The site on this target, a bacterial proteinase inhibitor I42 chagasin domain-containing protein, posed a mixed chemical problem. Its strands and loops set aromatic, leucine and proline side chains beside exposed backbone groups, so a binder had to cover greasy surface without stranding polar atoms away from water.

Target sequence: MKVKAGEEFTISLKANPTTGYGWQLVSPLDPNLLKLMGSRFERKPSQQKLMGAGGHTVWTFKALGPGKADLLFHYQRPWEKDQEPARRKSFTVVID

Starting minibinder, 83 residues: HITAADVFVPATLVATLLRMPGESAFKTAQAKFKTVLKNFKRLVKAGEVTPEQKRNITKYIAYLKVEMKKKAIELEKERLANQ

Predicted structure:
């Protein structure tokens, strides 16, 4: 994915945050390239009552300078040691 | 209407912020941890938490307390090294 320095951008990851599982950013974050601004959980109102349809955890970042950053997320319960993450997602962010 | 997500989502943010360098991220993590505790009390009072969710939130809070203590020690060591 490509972004410009000074822009905010989001990464949206499917989640059900009622189970104790959550997305953790497990790669180092280069402070010259990216700042984590926060995260929030979003769900469409029409879907939250049906089939236990999940929502999304939305991560907001700010691009600080030009370069290339790799982001690795694990879906896990962080207090459960010695467990493989249930899911992994990676992103390459190219900042101009 | 409060749900378990109002506890788990900010808890996840705390865990992430505690991995980040710098006192600013730590202060933000401390503020969000207060939100986790406040929302957990509200969730329990509202009766909107299952026994399993309550157990998992309790474990998450205990985990976060340990990680916050570790981070506080790390930052204090950095300050002393820079004197």
């Amino acid at each position: 994915m490509k972004v410009k320095a000074g822009e905010e951008f989001t990464i949206s990851l499917k989640a059900n945050p009622t189970t104790g599982y959550g997305w953790q950013l497990v790669s180092p974050l280069d402070p010259n390239l990216l700042k984590l601004m926060g995260s929030r959980f979003e769900r469409k109102p029409s879907q939250q009552k049906l089939m236990g349809a999940g929502g999304h955890t939305v991560w907001t970042f700010k691009a600080l300078g030009p370069g290339k950053a790799d982001l690795l997320f694990h879906y896990q319960r962080p207090w459960e040691k010695d467990q493989e993450p249930a899911r992994r997602k990676s992103f390459t962010v190219v900042i101009d | 209407h409060i749900t378990a997500a109002d506890v788990f989502v900010p808890a996840t943010l705390v865990a992430t912020l505690l991995r980040m360098p710098g006192e600013s991220a730590f202060k933000t993590a401390q503020a969000k941890f207060k939100t986790v505790l406040k929302n957990f009390k509200r969730l329990v009072k509202a009766g909107e938490v299952t026994p399993e969710q309550k157990r998992n939130i309790t474990k998450y809070i205990a985990y976060l307390k340990v990680e916050m203590k570790k981070k506080a020690i790390e930052l204090e060591k950095e300050r002393l090294a820079n004197q």

The binder's helix 1 ran from the target's P17–G20 loop across its strand residues F41, W59 and L36. Helix 3 leaned on target P78 and W79, and its Q53 hydrogen-bonded to the backbone of target T18. All structures and effects here were computed, not measured. Each step made one or two swaps in the template, the best design up to that point.

## Step 1: L13F

Binder L13, in helix 1, only grazed target S39. The predicted consequence of L13F was preserved binding, and the template stood. The ring reached target L36, G38 and S39, but covering that extra surface brought no evident benefit.

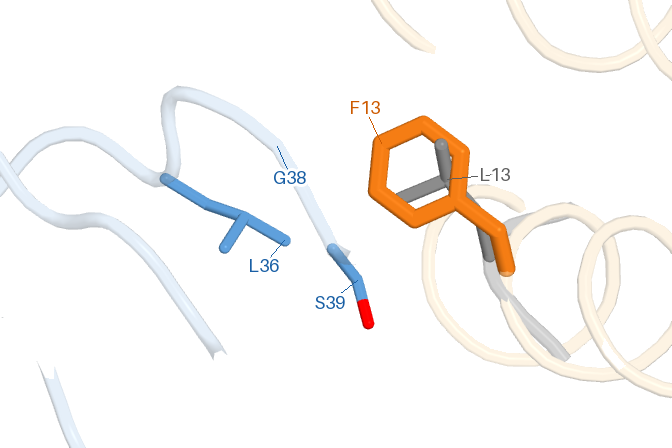
L13F beside target L36, G38 and S39, with the old side chain gray, the new one orange and target residues blue. Each close-up shows one of several predicted models, with close polar atoms joined by dashes; the discussion ignores those that don't recur across predictions.

## Step 2: F8H

In helix 1, binder F8 lay against target P17, T18 and G20. The predicted outcome for F8H was a loss of affinity. Histidine kept P17 and G20 but left T18, and binder Q53 lost its hydrogen bond there. The smaller, more polar ring probably supported this loop less well.

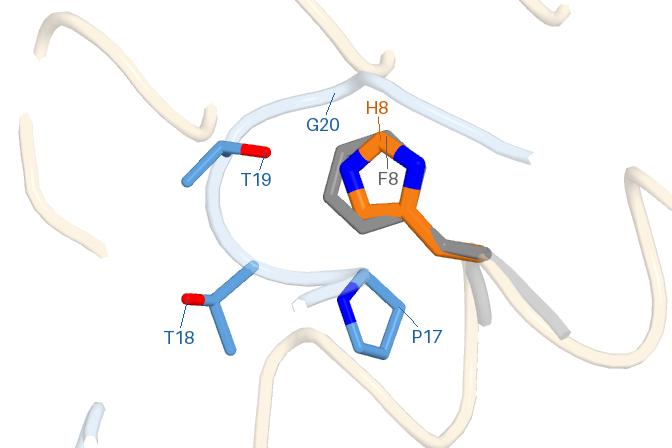
F8H with target P17, T18, T19 and G20.

## Step 3: A4K

Binder A4, early in helix 1, just brushed target T18. Variant A4K, modelled against the target, showed a large loss in affinity. Lysine settled on T18, while binder F8 and Q53 lost their hold on it. Despite new contacts farther along the helix, the long side chain seems to have displaced better partners.

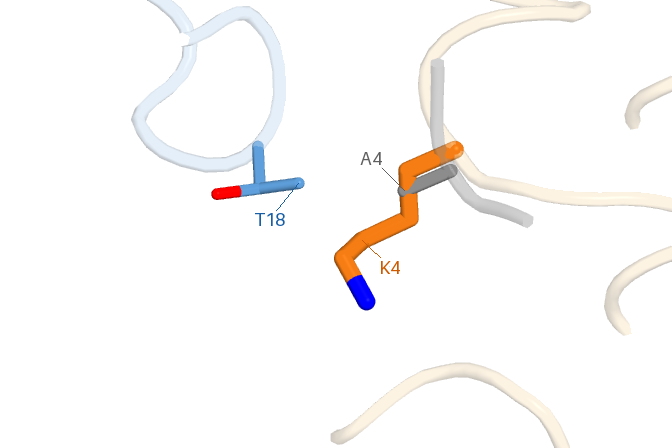
A4K with target T18.

## Step 4: S24E/Q30E

Binder S24 and Q30, in helix 2, had no lasting contact with the target. Upon S24E/Q30E, the complex was predicted to form about as readily, and neither swap was kept. The glutamates also stayed clear, presumably leaving their charges in solvent.

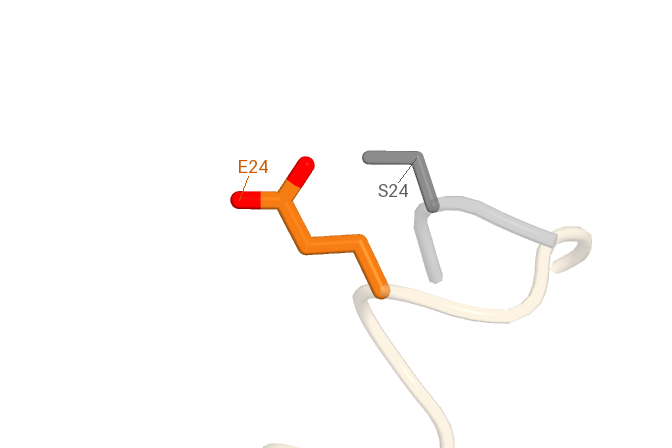
S24E, with no target residue near enough to draw.

## Step 5: Y60E

Binder Y60, in helix 3, rested on target P78 and W79. In the Y60E variant, the computed interaction was preserved, leaving the template unchanged. Glutamate retained only W79, but binder A15 picked up target P78, perhaps compensating.

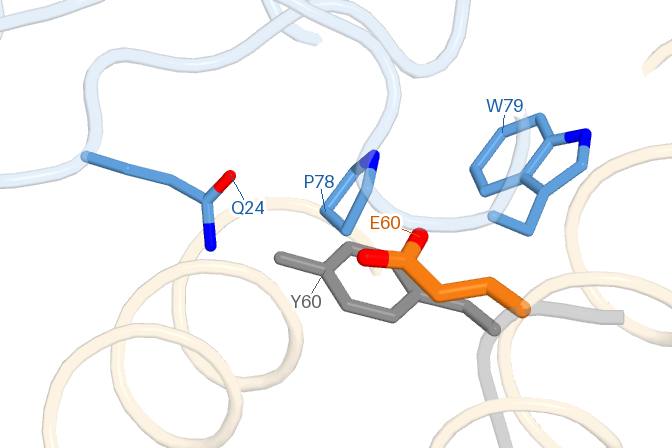
Y60E with target Q24, P78 and W79.

## Step 6: T12N/E48N

Binder T12, in helix 1, skimmed target W23, while binder E48 sat in a loop off the interface. With T12N/E48N applied, binding was predicted to go up, and this became the template. N12 lightly touched target P17, Y21 and G22, and N48 found no partner. Location makes position 12 the likelier cause, but the swaps were never separated, and such faint contacts explain little.

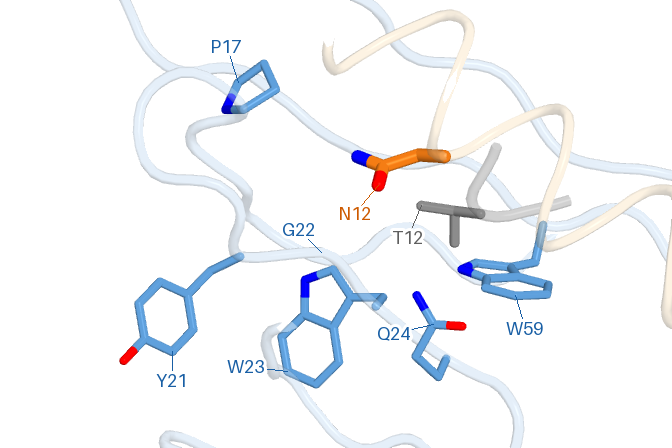
T12N with target P17, Y21, G22, W23, Q24 and W59.

## Step 7: T16V/R19M

In helix 1, binder T16 contacted target G38 and W59 and hydrogen-bonded to S39, while binder R19 bonded to the backbone of target L25 and S27. T16V/R19M left predicted binding about level and was not adopted. Valine lay against target G38, S39 and W59, and methionine against L25. Nonpolar contact may have offset the lost hydrogen bonds.

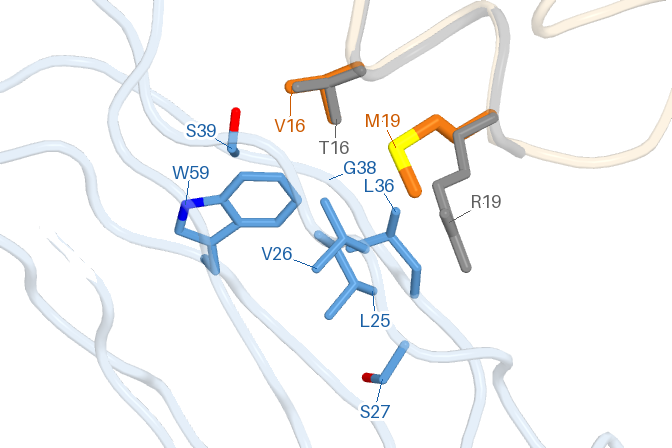
T16V/R19M with target L25, V26, S27, L36, G38, S39 and W59.

## Step 8: K59F

Binder K59, in helix 3, lay against target W79. The prediction for K59F was essentially no change in affinity, so lysine stayed. Phenylalanine met the same tryptophan, suggesting that lysine's hydrocarbon stem already did the job.

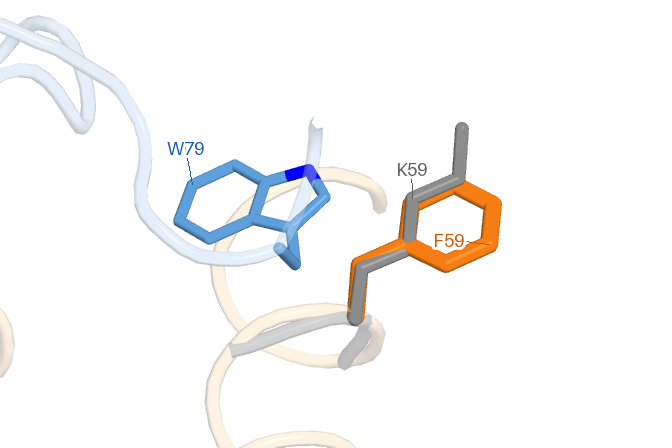
K59F with target W79.

## Step 9: A5W

Binder A5, in helix 1, was in marginal contact with target P17, T18 and R43. Variant A5W showed a computed loss in affinity. The indole engaged all three plus target F41 and G54, but binder F8 lost the contact it had in this template with target T19. The added bulk may have disturbed the helix's seating on the loop.

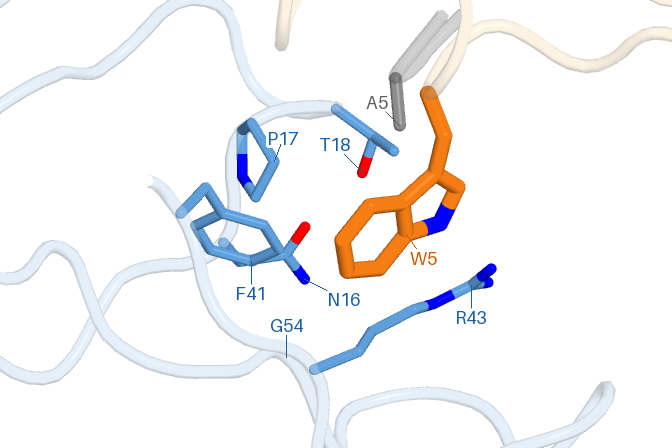
A5W with target N16, P17, T18, F41, R43 and G54.

## Step 10: L13N

Binder L13 still scarcely reached target S39. Upon L13N, the complex was expected to form about as readily, and leucine was retained. Asparagine merely brushed target S39 and R40. With aromatic and polar replacements both tolerated, this position apparently contributed little.

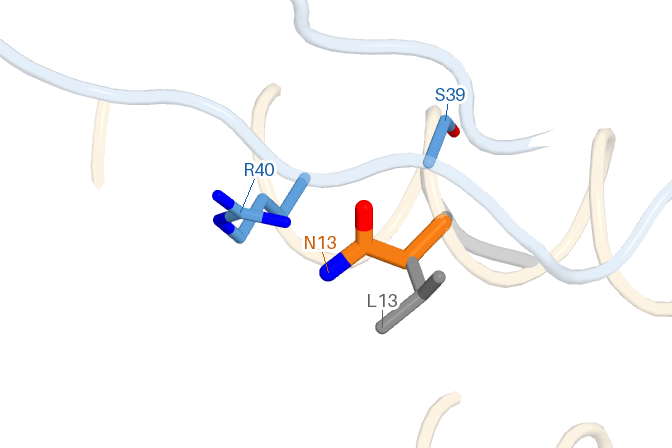
L13N with target S39 and R40.

## Step 11: F8G

Binder F8 now covered target P17, T18, T19 and G20. In the F8G variant, the modelled interaction was greatly weakened. Glycine held none of these contacts. Removing the ring likely left the loop uncovered, and glycine's flexibility may also have loosened the helix.

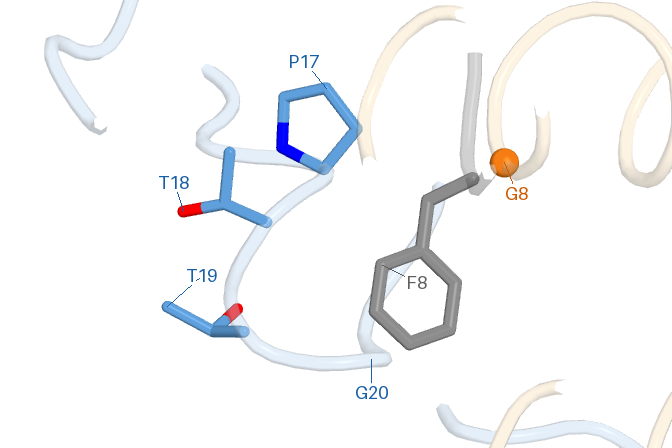
F8G with target P17, T18, T19 and G20.

## Step 12: N56S

Binder N56, in helix 3, also bordered target W79. With N56S applied, binding was predicted to stay flat, and the template held. Serine kept that contact, so the amide seemed dispensable.

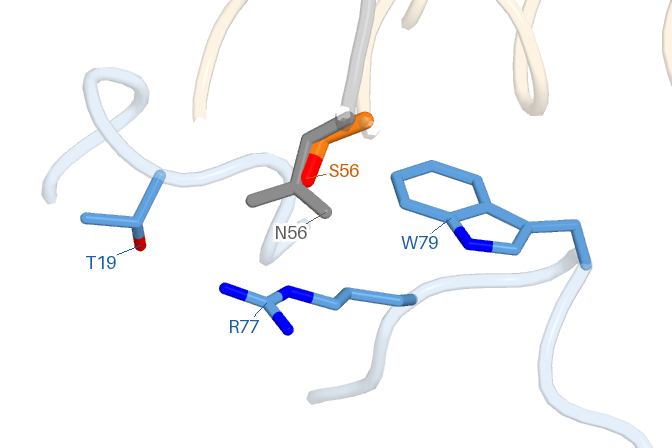
N56S with target T19, R77 and W79.

## Step 13: T16S

Binder T16 sat over target G38 and W59, hydrogen-bonded to S39. The predicted consequence of T16S was strengthened binding, and the swap joined the template. Serine bonded instead to the backbone of target L25, nestling against L25 and W59. Other contacts shifted too: binder V9 gained target R40 and binder N12 closed on target G22, while binder R19 lost its bond to L25. Shedding a methyl group probably let the helix reseat with its hydroxyl better placed.

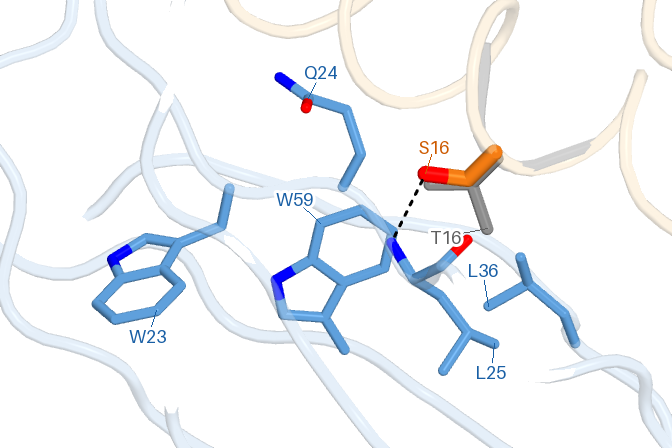
T16S, with the old binder laid onto the new pose, beside target W23, Q24, L25, L36 and W59.

## Step 14: F8Q

In the new template, binder F8 touched target P17, T18 and G20. The predicted outcome for F8Q was little change in affinity, and phenylalanine stayed. Glutamine kept P17 and G20 and hydrogen-bonded to the backbone of target G20 and Y21. Those bonds, which histidine had not made, plausibly paid for the missing ring.

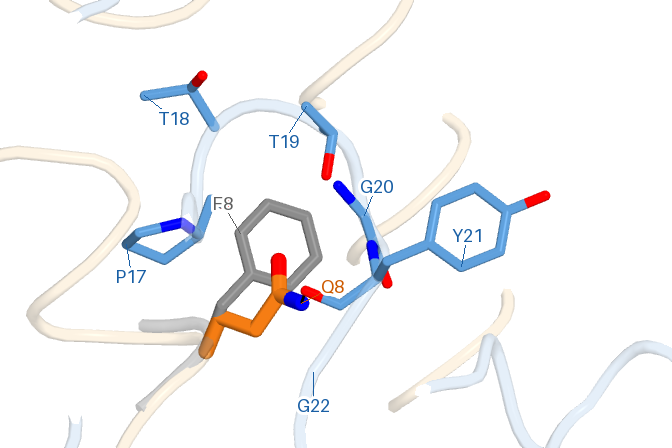
F8Q with target P17, T18, T19, G20, Y21 and G22.

## Step 15: R19Y

Binder R19 by now rested on target V26. Variant R19Y, modelled against the target, gained affinity and became the template. Tyrosine touched the same valine, so the contacts alone do not explain the gain. A rigid, uncharged ring may suit that nonpolar neighbor better than a flexible, charged chain.

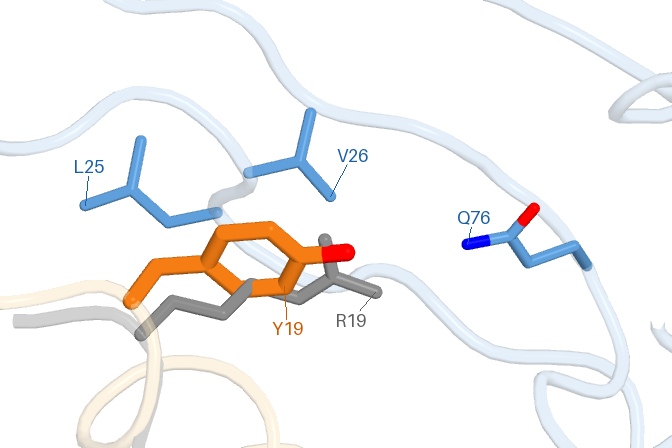
R19Y with target L25, V26 and Q76.

## Step 16: N12Q

Binder N12 lay against target G22 and hydrogen-bonded to target Q24. Upon N12Q, the complex was predicted to form far less readily. Glutamine stayed on G22 but lost the bond. One extra methylene probably carried the amide out of position, since hydrogen bonds are sensitive to both distance and angle.

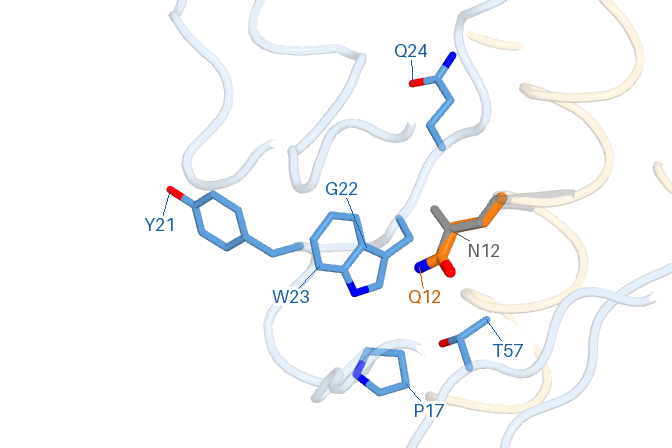
N12Q with target P17, Y21, G22, W23, Q24 and T57.

## Step 17: A5W/P21I

Binder A5 contacted target P17, and binder P21, in the loop after helix 1, met target P31. In the A5W/P21I variant, the computed interaction was sharply weakened. Tryptophan added target F41 and isoleucine added target P28, but binder Q53 lost its bond to target T18. Tryptophan is suspect, having hurt an earlier template by itself, though losing the loop's proline may also have mattered.

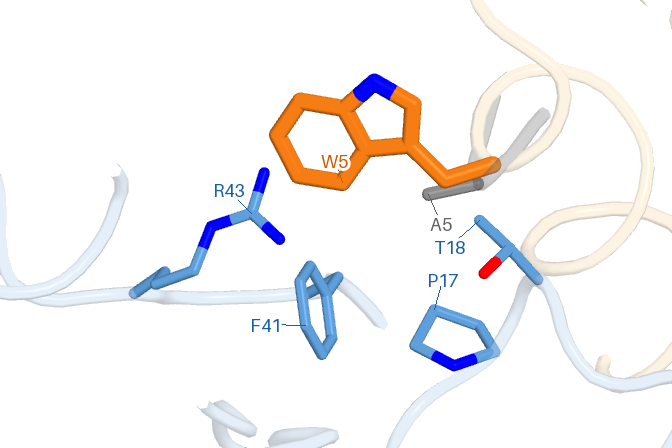
A5W with target P17, T18, F41 and R43.

## Step 18: S16N

Binder S16 touched target L25 and W59 and bonded to the L25 backbone. With S16N applied, binding was predicted to go down. Asparagine kept W59 but bonded to target S39, as threonine had, and binder N12 lost target G22 and Q24. The larger side chain appeared to undo the seating that serine allowed.

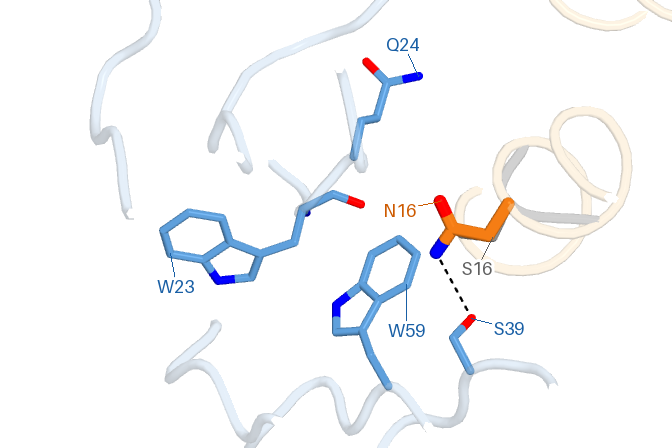
S16N, with the old binder laid onto the new pose, beside target W23, Q24, S39 and W59.

## The final design and what the target wants

The best design was the template from step 15, carrying T12N/T16S/R19Y/E48N. Its predicted binding was far better than the starting design's, and its interface was modelled with confidence.

Final sequence: HITAADVFVPANLVASLLYMPGESAFKTAQAKFKTVLKNFKRLVKAGNVTPEQKRNITKYIAYLKVEMKKKAIELEKERLANQ

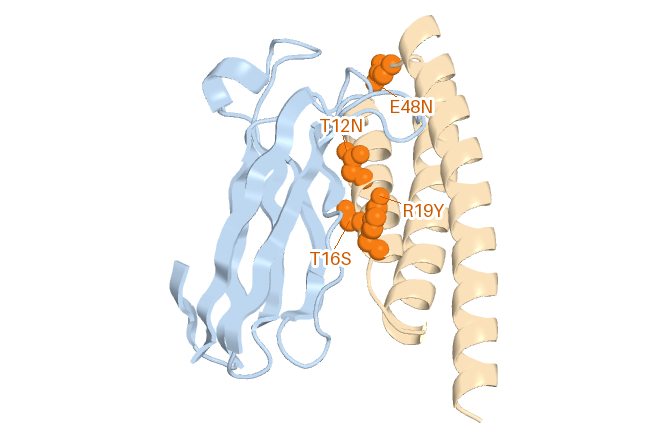
The whole final complex, with the target pale blue, the binder pale orange and side chains that differ from the start as orange spheres.

The predictions favored a closely fitted helix 1, carried by binder positions 8, 12, 16 and 19. Position 8 needed to engage the target's P17–G20 loop, through either phenylalanine's ring or glutamine's hydrogen bonds to the backbone. Position 12 did best with asparagine reaching target Q24, position 16 with a small serine bonding to the target's L25 backbone, and position 19 with tyrosine against target V26. Helix 3 flanked target W79 and tolerated the single swaps tried at binder positions 56, 59 and 60.

The predictions argued against lysine at binder position 4, tryptophan at 5, glycine or histidine at 8, and longer side chains at 12 or 16. They also disfavored every variant that lost the bond from binder Q53 to target T18. Overall, they favored well-placed polar groups over bulk that merely touched more of the target.